The target is an SCP domain-containing protein from Streptomyces.

Target sequence: MQVDPNELLKLENDARAKAGCNTPLAIDSKVQAAAQKLADDNVGVSHTGSDGSSVQDRLNAAGATYTASAENVSQGTDAAQGHFDRWMNSTGVHKANILNCSYSKTGIAVNGDRVVQVFTN

Starting minibinder sequence: QRPTSLRIRYDITPEGVEIEVNFFDANGRAIDSSSVSFPRSDARRVIRNIIRHIREAENDELRDQALRELEEILDLV

In silico complex, binder last:
Amino acid sequence: MQVDPNELLKLENDARAKAGCNTPLAIDSKVQAAAQKLADDNVGVSHTGSDGSSVQDRLNAAGATYTASAENVSQGTDAAQGHFDRWMNSTGVHKANILNCSYSKTGIAVNGDRVVQVFTN
Amino acid sequence: QRPTSLRIRYDITPEGVEIEVNFFDANGRAIDSSSVSFPRSDARRVIRNIIRHIREAENDELRDQALRELEEILDLV
């Protein structure tokens, strides 16, 4: 199974709406470029790029403007639903990132069975 | 492929706060990770919201660990 980024985005926007958030996430080209940069690195599940870059470094290099950011990373052969379910049941910050109604921009990049999603306001 | 452990890293600076939670399988391989960065002025509000979502998660021992560690971070900000 390969993750469809559009399916993952729809699942997240449906969950945001059910939680009372009237701001859907939308793919932003600069945030997408930041997500893709990390996904293209073969670093496994990590927030640090092969060049030592942080999420903020990658966002800044892509020219994004933001005051808050977040990143979800997972690896597995599941479809989008499987990654979404793990994130929504996580004891980390995955669910809070998805449901944070201050975010409006996102990027979702896939490399094999690894998914990288970046969020900004 | 359920995680058996987690580690939380954080950085508190005048510019902001960053929190990263990494989940590992029984072989020590990272399988899920999440991070968030926000201005210092928002820190208590954002961390409290994170704690609220984690309390709503279905249980495991990792939830209790995450809550304890996040409450410690909340005390620092």

Every structure and binding outcome described here is a computational prediction, and none has been measured.

## Mutant 1: N49F

The mutation N49F is predicted to strengthen binding. The original asparagine, in the binder's first helix, makes no steady contact with the target. Phenylalanine reaches target residues A96, L99 and N100, and the neighboring binder residue I50 also settles against A96. The gain probably comes from covering this largely nonpolar patch of target helix with a broad hydrophobic ring. This mutant becomes the template, the design on which further mutations are made.

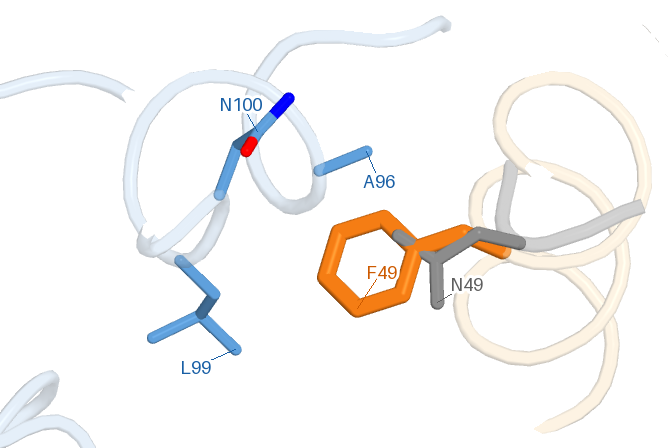
N49F beside target A96, L99 and N100, with the old side chain in gray, the new one in orange and target residues in blue. Each close-up shows one of several predicted models, with close polar atoms joined by dashes; the text follows the consensus of the predictions, so the two can differ.

## Mutant 2: V36I+F49A+H53D

V36I+F49A+H53D scores far below the template. In the binder's third strand, I36 keeps its contact with target A70 and adds V93. In the first helix, however, A49 loses all the contacts of the ring, and D53 retains target K95 but not A96. Binder I50 and I54 also part from target A96 and G92, respectively. A loosened helix is a plausible cause, although the three effects cannot be separated.

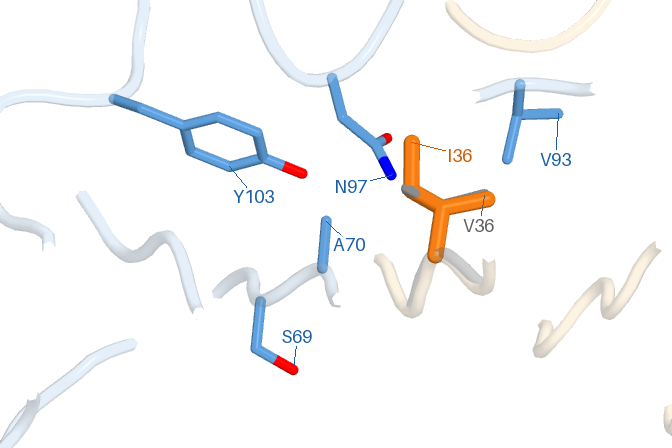
V36I with target S69, A70, V93, N97 and Y103.

## Mutant 3: E18T+E20G+S34T

The combination E18T+E20G+S34T is predicted to bind worse than the template. In the binder's second strand, T18 gives up a glancing contact with target Q56, and G20 has no side chain to rest on target H47. In the third strand, T34 exchanges a hydrogen bond to the target's V93 backbone for bonds to N72, N97 and the E71 backbone. Binder V21 and F23 meanwhile lose target G92. The new hydrogen bonds may not repay the lost packing.

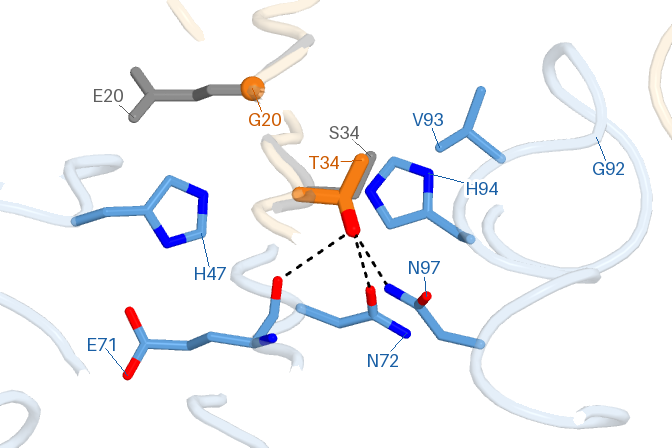
S34T and E20G amid target residues including H47, E71, N72, V93 and N97.

## Mutant 4: H53N

H53N leaves predicted binding about the same. Asparagine lies against target K95 and A96 just as histidine does, which suggests that this first-helix position does not need an imidazole ring. The template keeps H53.

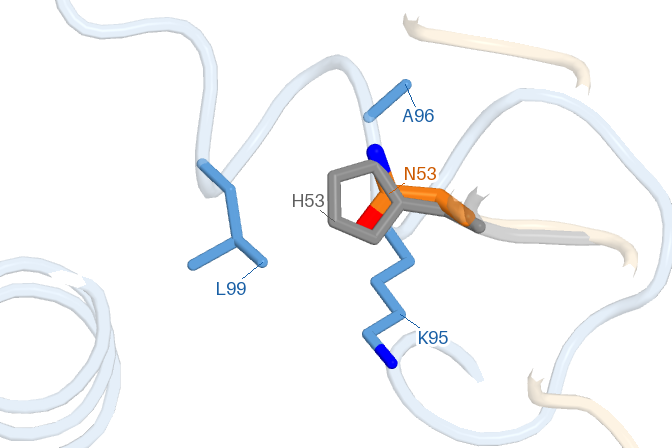
H53N next to target K95, A96 and L99.

## Mutant 5: I54V

With I54V, the design scores about level with the template, and the mutation is not kept. Valine is one carbon smaller but still reaches from the first helix to T91 and G92 in a target loop. Elsewhere, binder S37 gains a hydrogen bond to target Q56, while binder R63 loses touch with T91.

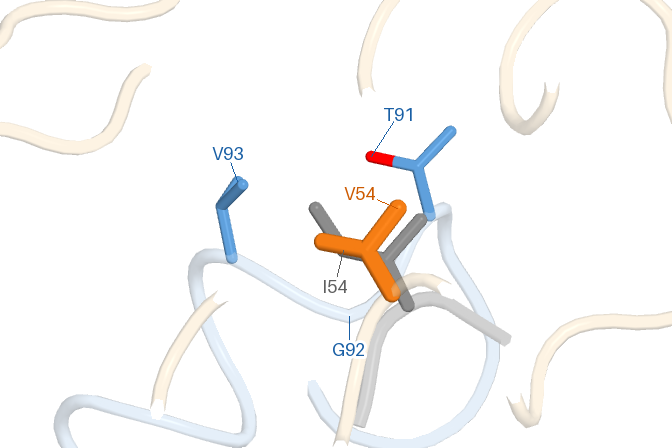
I54V with target T91, G92 and V93.

## Mutant 6: E18N+S37H+F49I

By the model, E18N+S37H+F49I is much less likely to bind than the template. Binder position 18 still only grazes target Q56. H37 preserves the binder's backbone hydrogen bond with target S69 and leans on Q56. The conspicuous loss is at binder position 49, where isoleucine fails to engage target A96, L99 and N100. Binder I50 and I54 again lose target A96 and G92. F49I is thus the leading suspect, though this mutant does not isolate it.

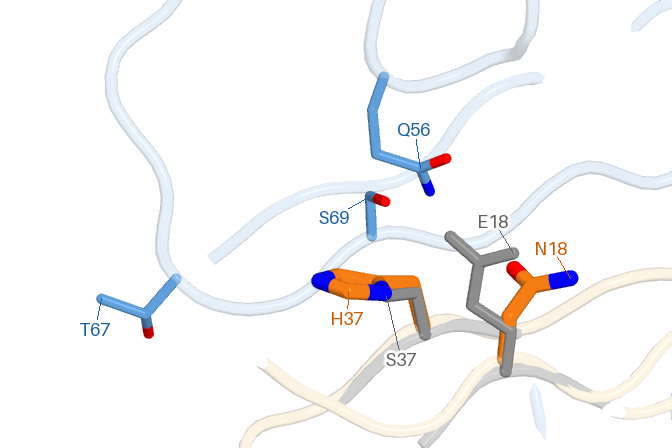
S37H and E18N near target Q56, T67 and S69.

## Mutant 7: R63Y

R63Y is predicted to weaken binding greatly. The arginine, in the binder's second helix, rests on target T91. Tyrosine contacts both S90 and T91 and forms hydrogen bonds to the target backbone at N89, S90 and T91, so the local contacts do not explain the result.

Farther away, binder V21 shifts from target G92 to V93, binder F23 loses G92, and binder S34 loses its hydrogen bond to the V93 backbone. The rigid ring may disturb the way this target loop sits against the binder.

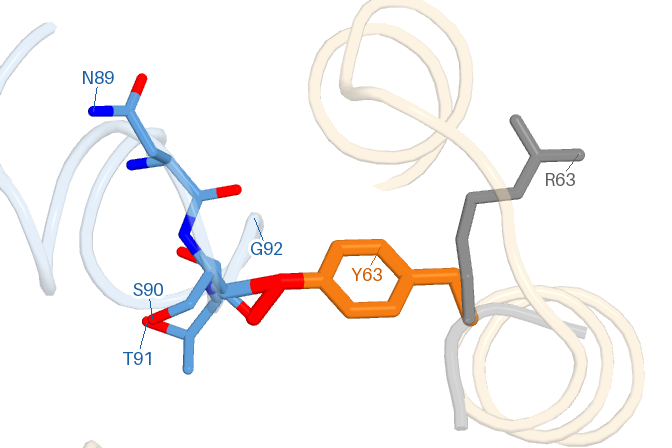
R63Y alongside target N89, S90, T91 and G92.

## Mutant 8: R2P+A30V+H53V

The mutant R2P+A30V+H53V scores below the template. Its contacts offer no explanation: binder position 2 stays off the interface, the loop residue V30 touches target V45 as alanine does, and V53 retains target K95 and A96. Valine's β-branched side chain is generally unfavorable in helices and could carry a cost at position 53, but any of the three mutations may contribute.

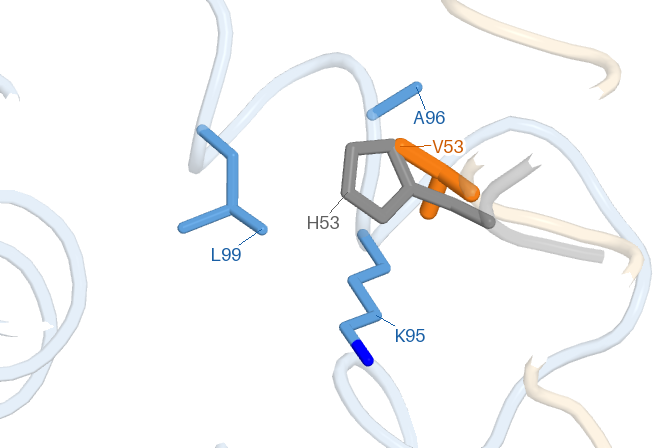
H53V with target K95, A96 and L99.

## Mutant 9: N22T

Predicted binding is essentially unchanged by N22T. The asparagine, in the binder's second strand, only brushes target H47, so little is lost when threonine makes no lasting contact. Binder S34 gains hydrogen bonds to target H94 without evident benefit. The template stays as it is.

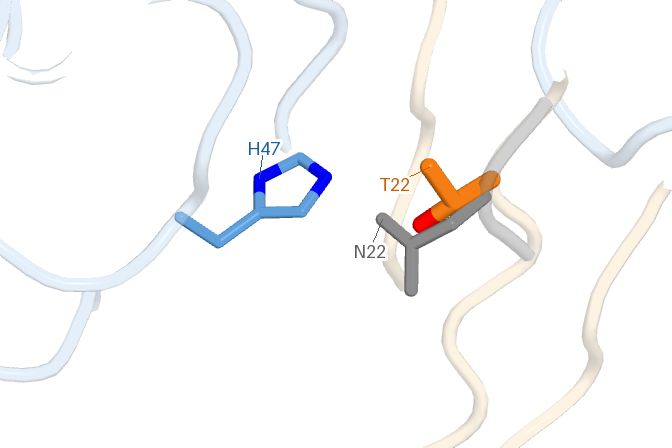
N22T near target H47.

## Mutant 10: D32S

The D32S mutant is predicted to bind far worse than the template. In the binder's third strand, aspartate lies against target S74 and forms a salt bridge with R86. The shorter, neutral serine keeps only the S74 contact. As with R63Y, binder V21 and F23 lose target G92, and binder S34 loses its bond to the target's V93 backbone. Both the missing carboxylate and the altered fit of the loop may matter.

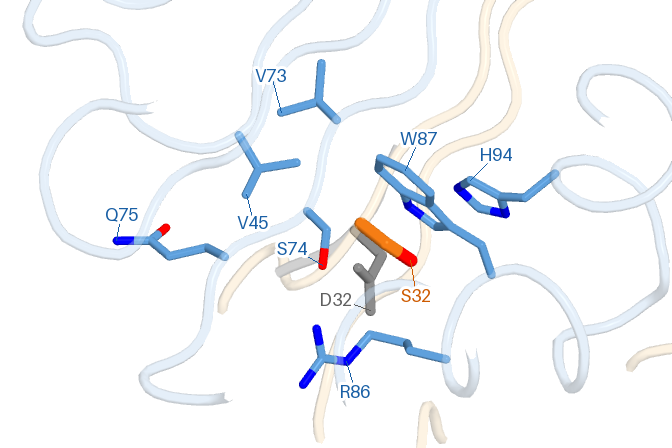
D32S among target residues including S74, R86 and H94.

## Mutant 11: N22T+H53N+A66S

Together, N22T+H53N+A66S are predicted to strengthen binding. Binder T22 has no stable target contact, and N53 here touches only target K95. In the second helix, where A66 scarcely reaches target T91, serine fits against that residue and forms a hydrogen bond to its backbone. Binder S34 also gains a bond to the backbone of target H94.

Since N22T and H53N are each neutral alone, the new hydroxyl is an attractive explanation. A66S is not tested by itself, however, and the mutations may cooperate. All three join N49F in the template.

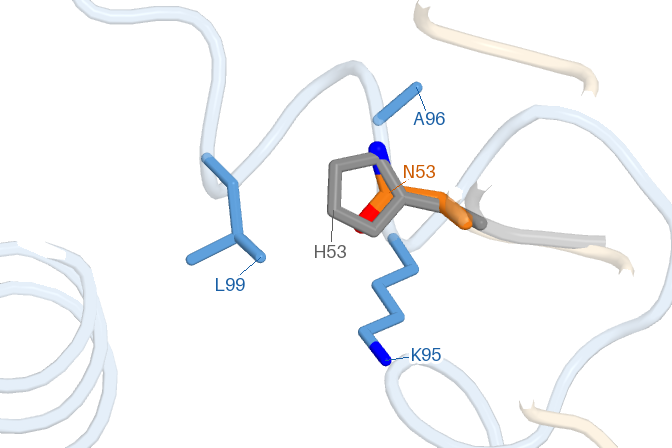
H53N beside target K95, A96 and L99.

## Mutant 12: F49N

The reversion F49N scores below the new template. Asparagine gives up target A96, L99 and N100, and binder I50 loses A96 as well. This mirrors mutant 1 and indicates that the ring remains useful in the changed background.

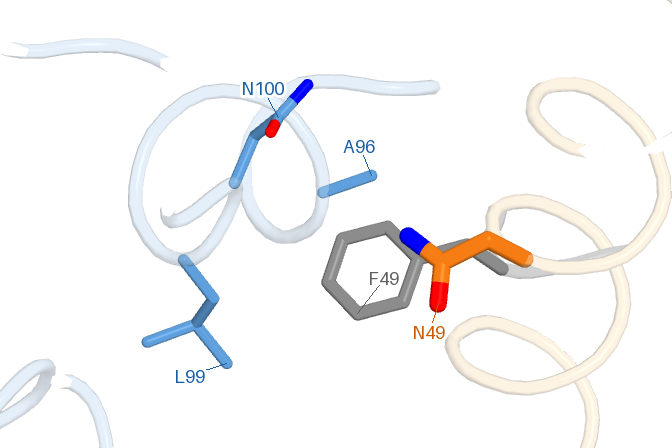
F49N with target A96, L99 and N100.

## Mutant 13: F23L+D32S+F49R

F23L+D32S+F49R is predicted to weaken binding sharply. Binder F23, in the second strand, contacts target T91, G92 and H94, whereas leucine merely skims S90, T91 and H94. Binder S32 again lacks the salt bridge with target R86, and the charged R49 makes only faint contact with target L99. Three parts of the interface suffer at once, and D32S is already very costly alone, so the share of the other two is uncertain.

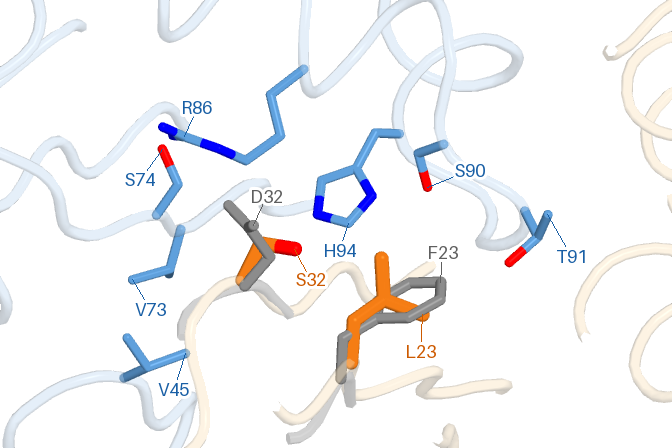
D32S and F23L with target residues including S74, R86, T91 and H94.

## Mutant 14: I54V

Repeated on the current template, I54V again makes no appreciable difference to predicted binding. Valine holds target T91 but this time loses G92, a contact that appears dispensable at this position. Isoleucine is retained.

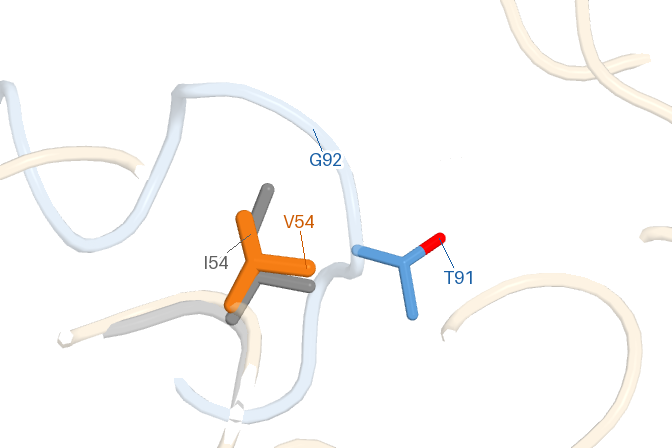
I54V beside target T91 and G92.

## Mutant 15: F49I

On its own, F49I makes the design much less likely to bind, by the model. Isoleucine maintains none of the ring's contacts with target A96, L99 and N100, supporting the suspicion raised by mutant 6. Hydrophobicity alone seems insufficient, and the reach and flat face of phenylalanine probably count. Lost contacts do not explain why isoleucine costs more than asparagine, though β-branching within the helix may add a penalty.

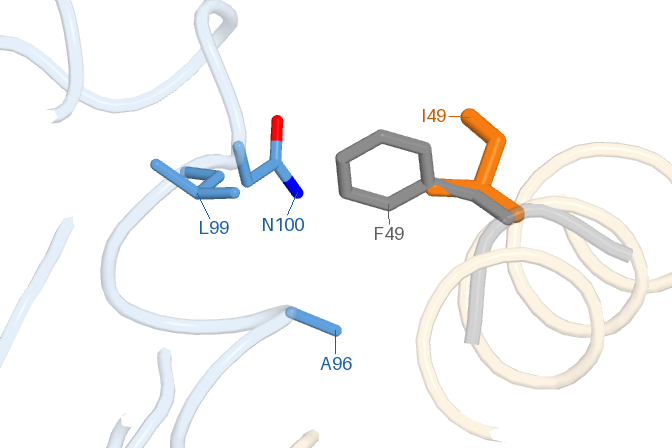
F49I next to target A96, L99 and N100.

## Mutant 16: F23H

F23H scores above the template. Histidine gives up phenylalanine's contacts with target G92 and H94, but stays against T91 and adds a hydrogen bond to it. A polar ring plausibly suits threonine, which offers both a methyl group and a hydroxyl.

Nearby, the backbone of binder I31 gains a hydrogen bond to target R86. Binder D32 loses its salt bridge and instead nestles against target R86 and H94, so the value of aspartate may extend beyond ion pairing. F23H is carried into the template.

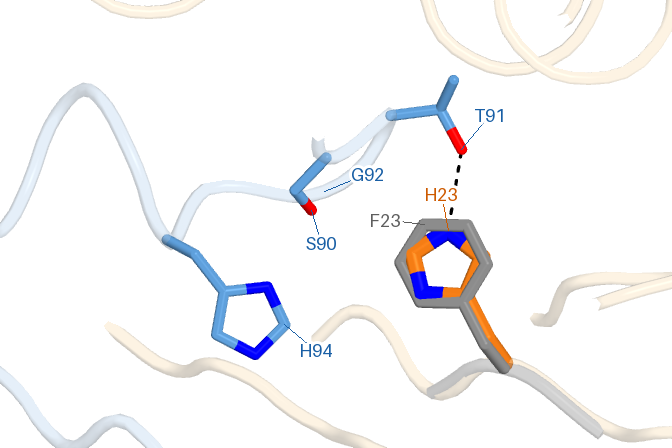
F23H with target S90, T91, G92 and H94.

## Mutant 17: L6F+S35F+V36P

With L6F+S35F+V36P, the binder is predicted to bind worse. Position 6, in its first strand, loses a marginal contact with target T91. In the third strand, F35 adds target V55 but loses a backbone hydrogen bond to N97, while P36 keeps target V93 and loses A70. Binder E58 also separates from target N89, and binder S34 loses its bond to the target's H94 backbone. Proline fits poorly in strands and may distort this one, but its effect is not isolated.

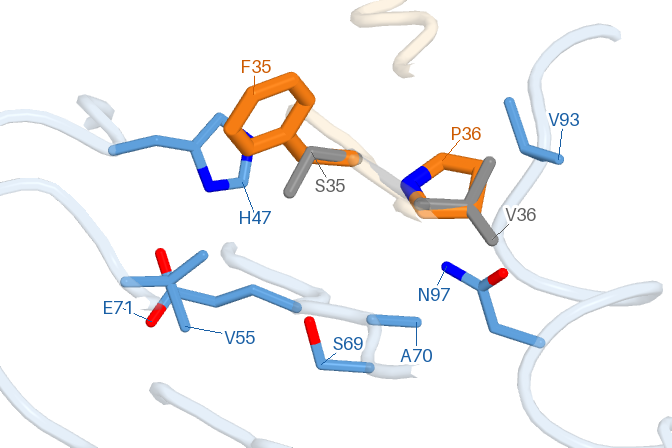
S35F and V36P among target residues including H47, V55, A70, V93 and N97.

## Mutant 18: V36A

V36A scores on a par with the template and is not adopted. Valine sits against target A70 and V93, whereas alanine makes only light contact with these and with S69, N97 and Y103. Side-chain bulk here seems to add little, perhaps because backbone hydrogen bonds on either side hold the strand in place.

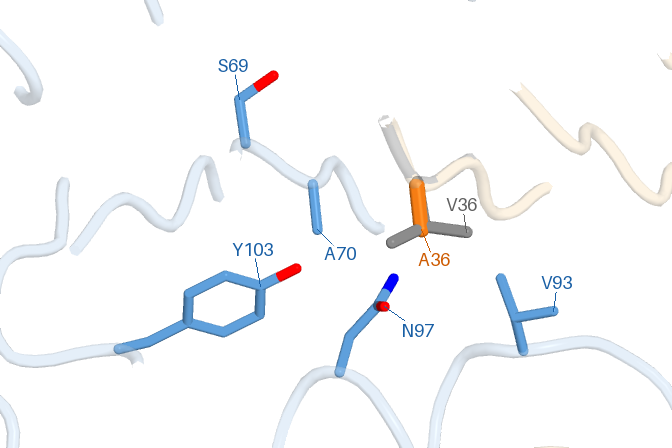
V36A with target S69, A70, V93, N97 and Y103.

## Mutant 19: Q1M

The Q1M mutant is predicted to bind about as well as the template. The binder's N-terminal glutamine grazes target Q75, G76 and R86, and methionine finds no steady partner. Binder D32 regains its salt bridge with target R86 while losing its packing against S74, R86 and H94, which suggests that the two arrangements are of similar worth. Q1 is kept.

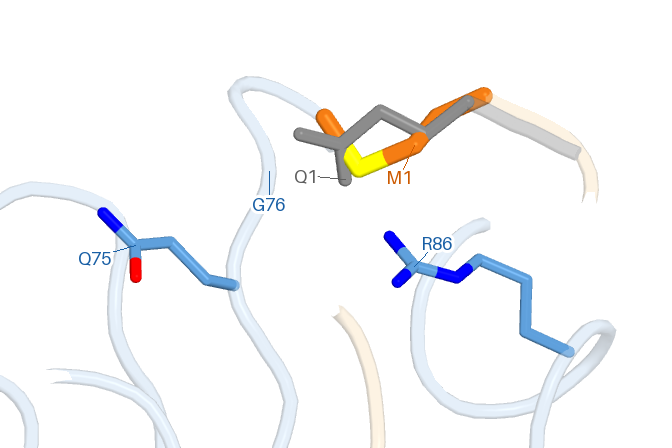
Q1M with target Q75, G76 and R86.

## The final design

The best design is mutant 16, which carries N22T+F23H+N49F+H53N+A66S. It is predicted to bind far better than the starting design, and its interface is modelled with confidence.

Final sequence: QRPTSLRIRYDITPEGVEIEVTHFDANGRAIDSSSVSFPRSDARRVIRFIIRNIREAENDELRDQSLRELEEILDLV

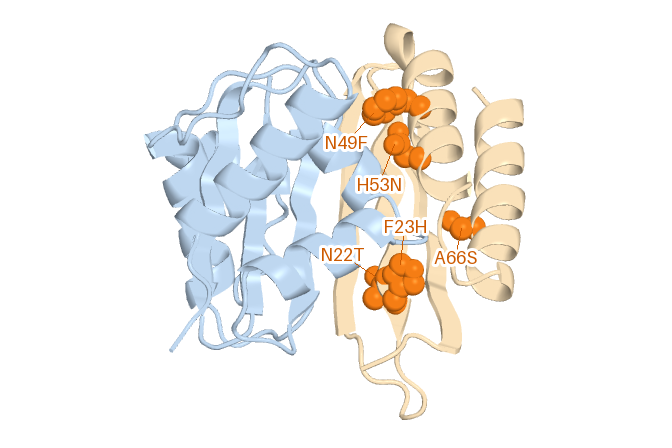
The whole final complex, with the target in pale blue, the binder in pale orange and side chains that differ from the start as orange spheres.

## What the target wants from a binder

The predictions favor a binder that pairs edge to edge with a target strand. Binder I31, S33, S35 and S37 form backbone hydrogen bonds with target Q75, V73, E71 and S69, respectively. Along this binder strand, position 32 is best left as aspartate, facing target S74 and R86, while position 36 accepts valine or alanine.

Two other surfaces call for particular side chains. The target patch of A96, L99 and N100 favors a large aromatic residue, phenylalanine, at binder position 49. Target T91 favors a hydrogen-bonding ring, histidine, at position 23, and is also met by a small hydroxyl at 66, introduced as part of a favorable combination. Binder position 53 tolerates histidine or asparagine, and 54 isoleucine or valine.

The predictions argue against isoleucine or asparagine at binder position 49, serine at 32, and tyrosine at 63 despite its added hydrogen bonds. Alanine or arginine at 49, glycine at 20, proline at 36 and valine or aspartate at 53 also warrant caution, although each appears only alongside other mutations.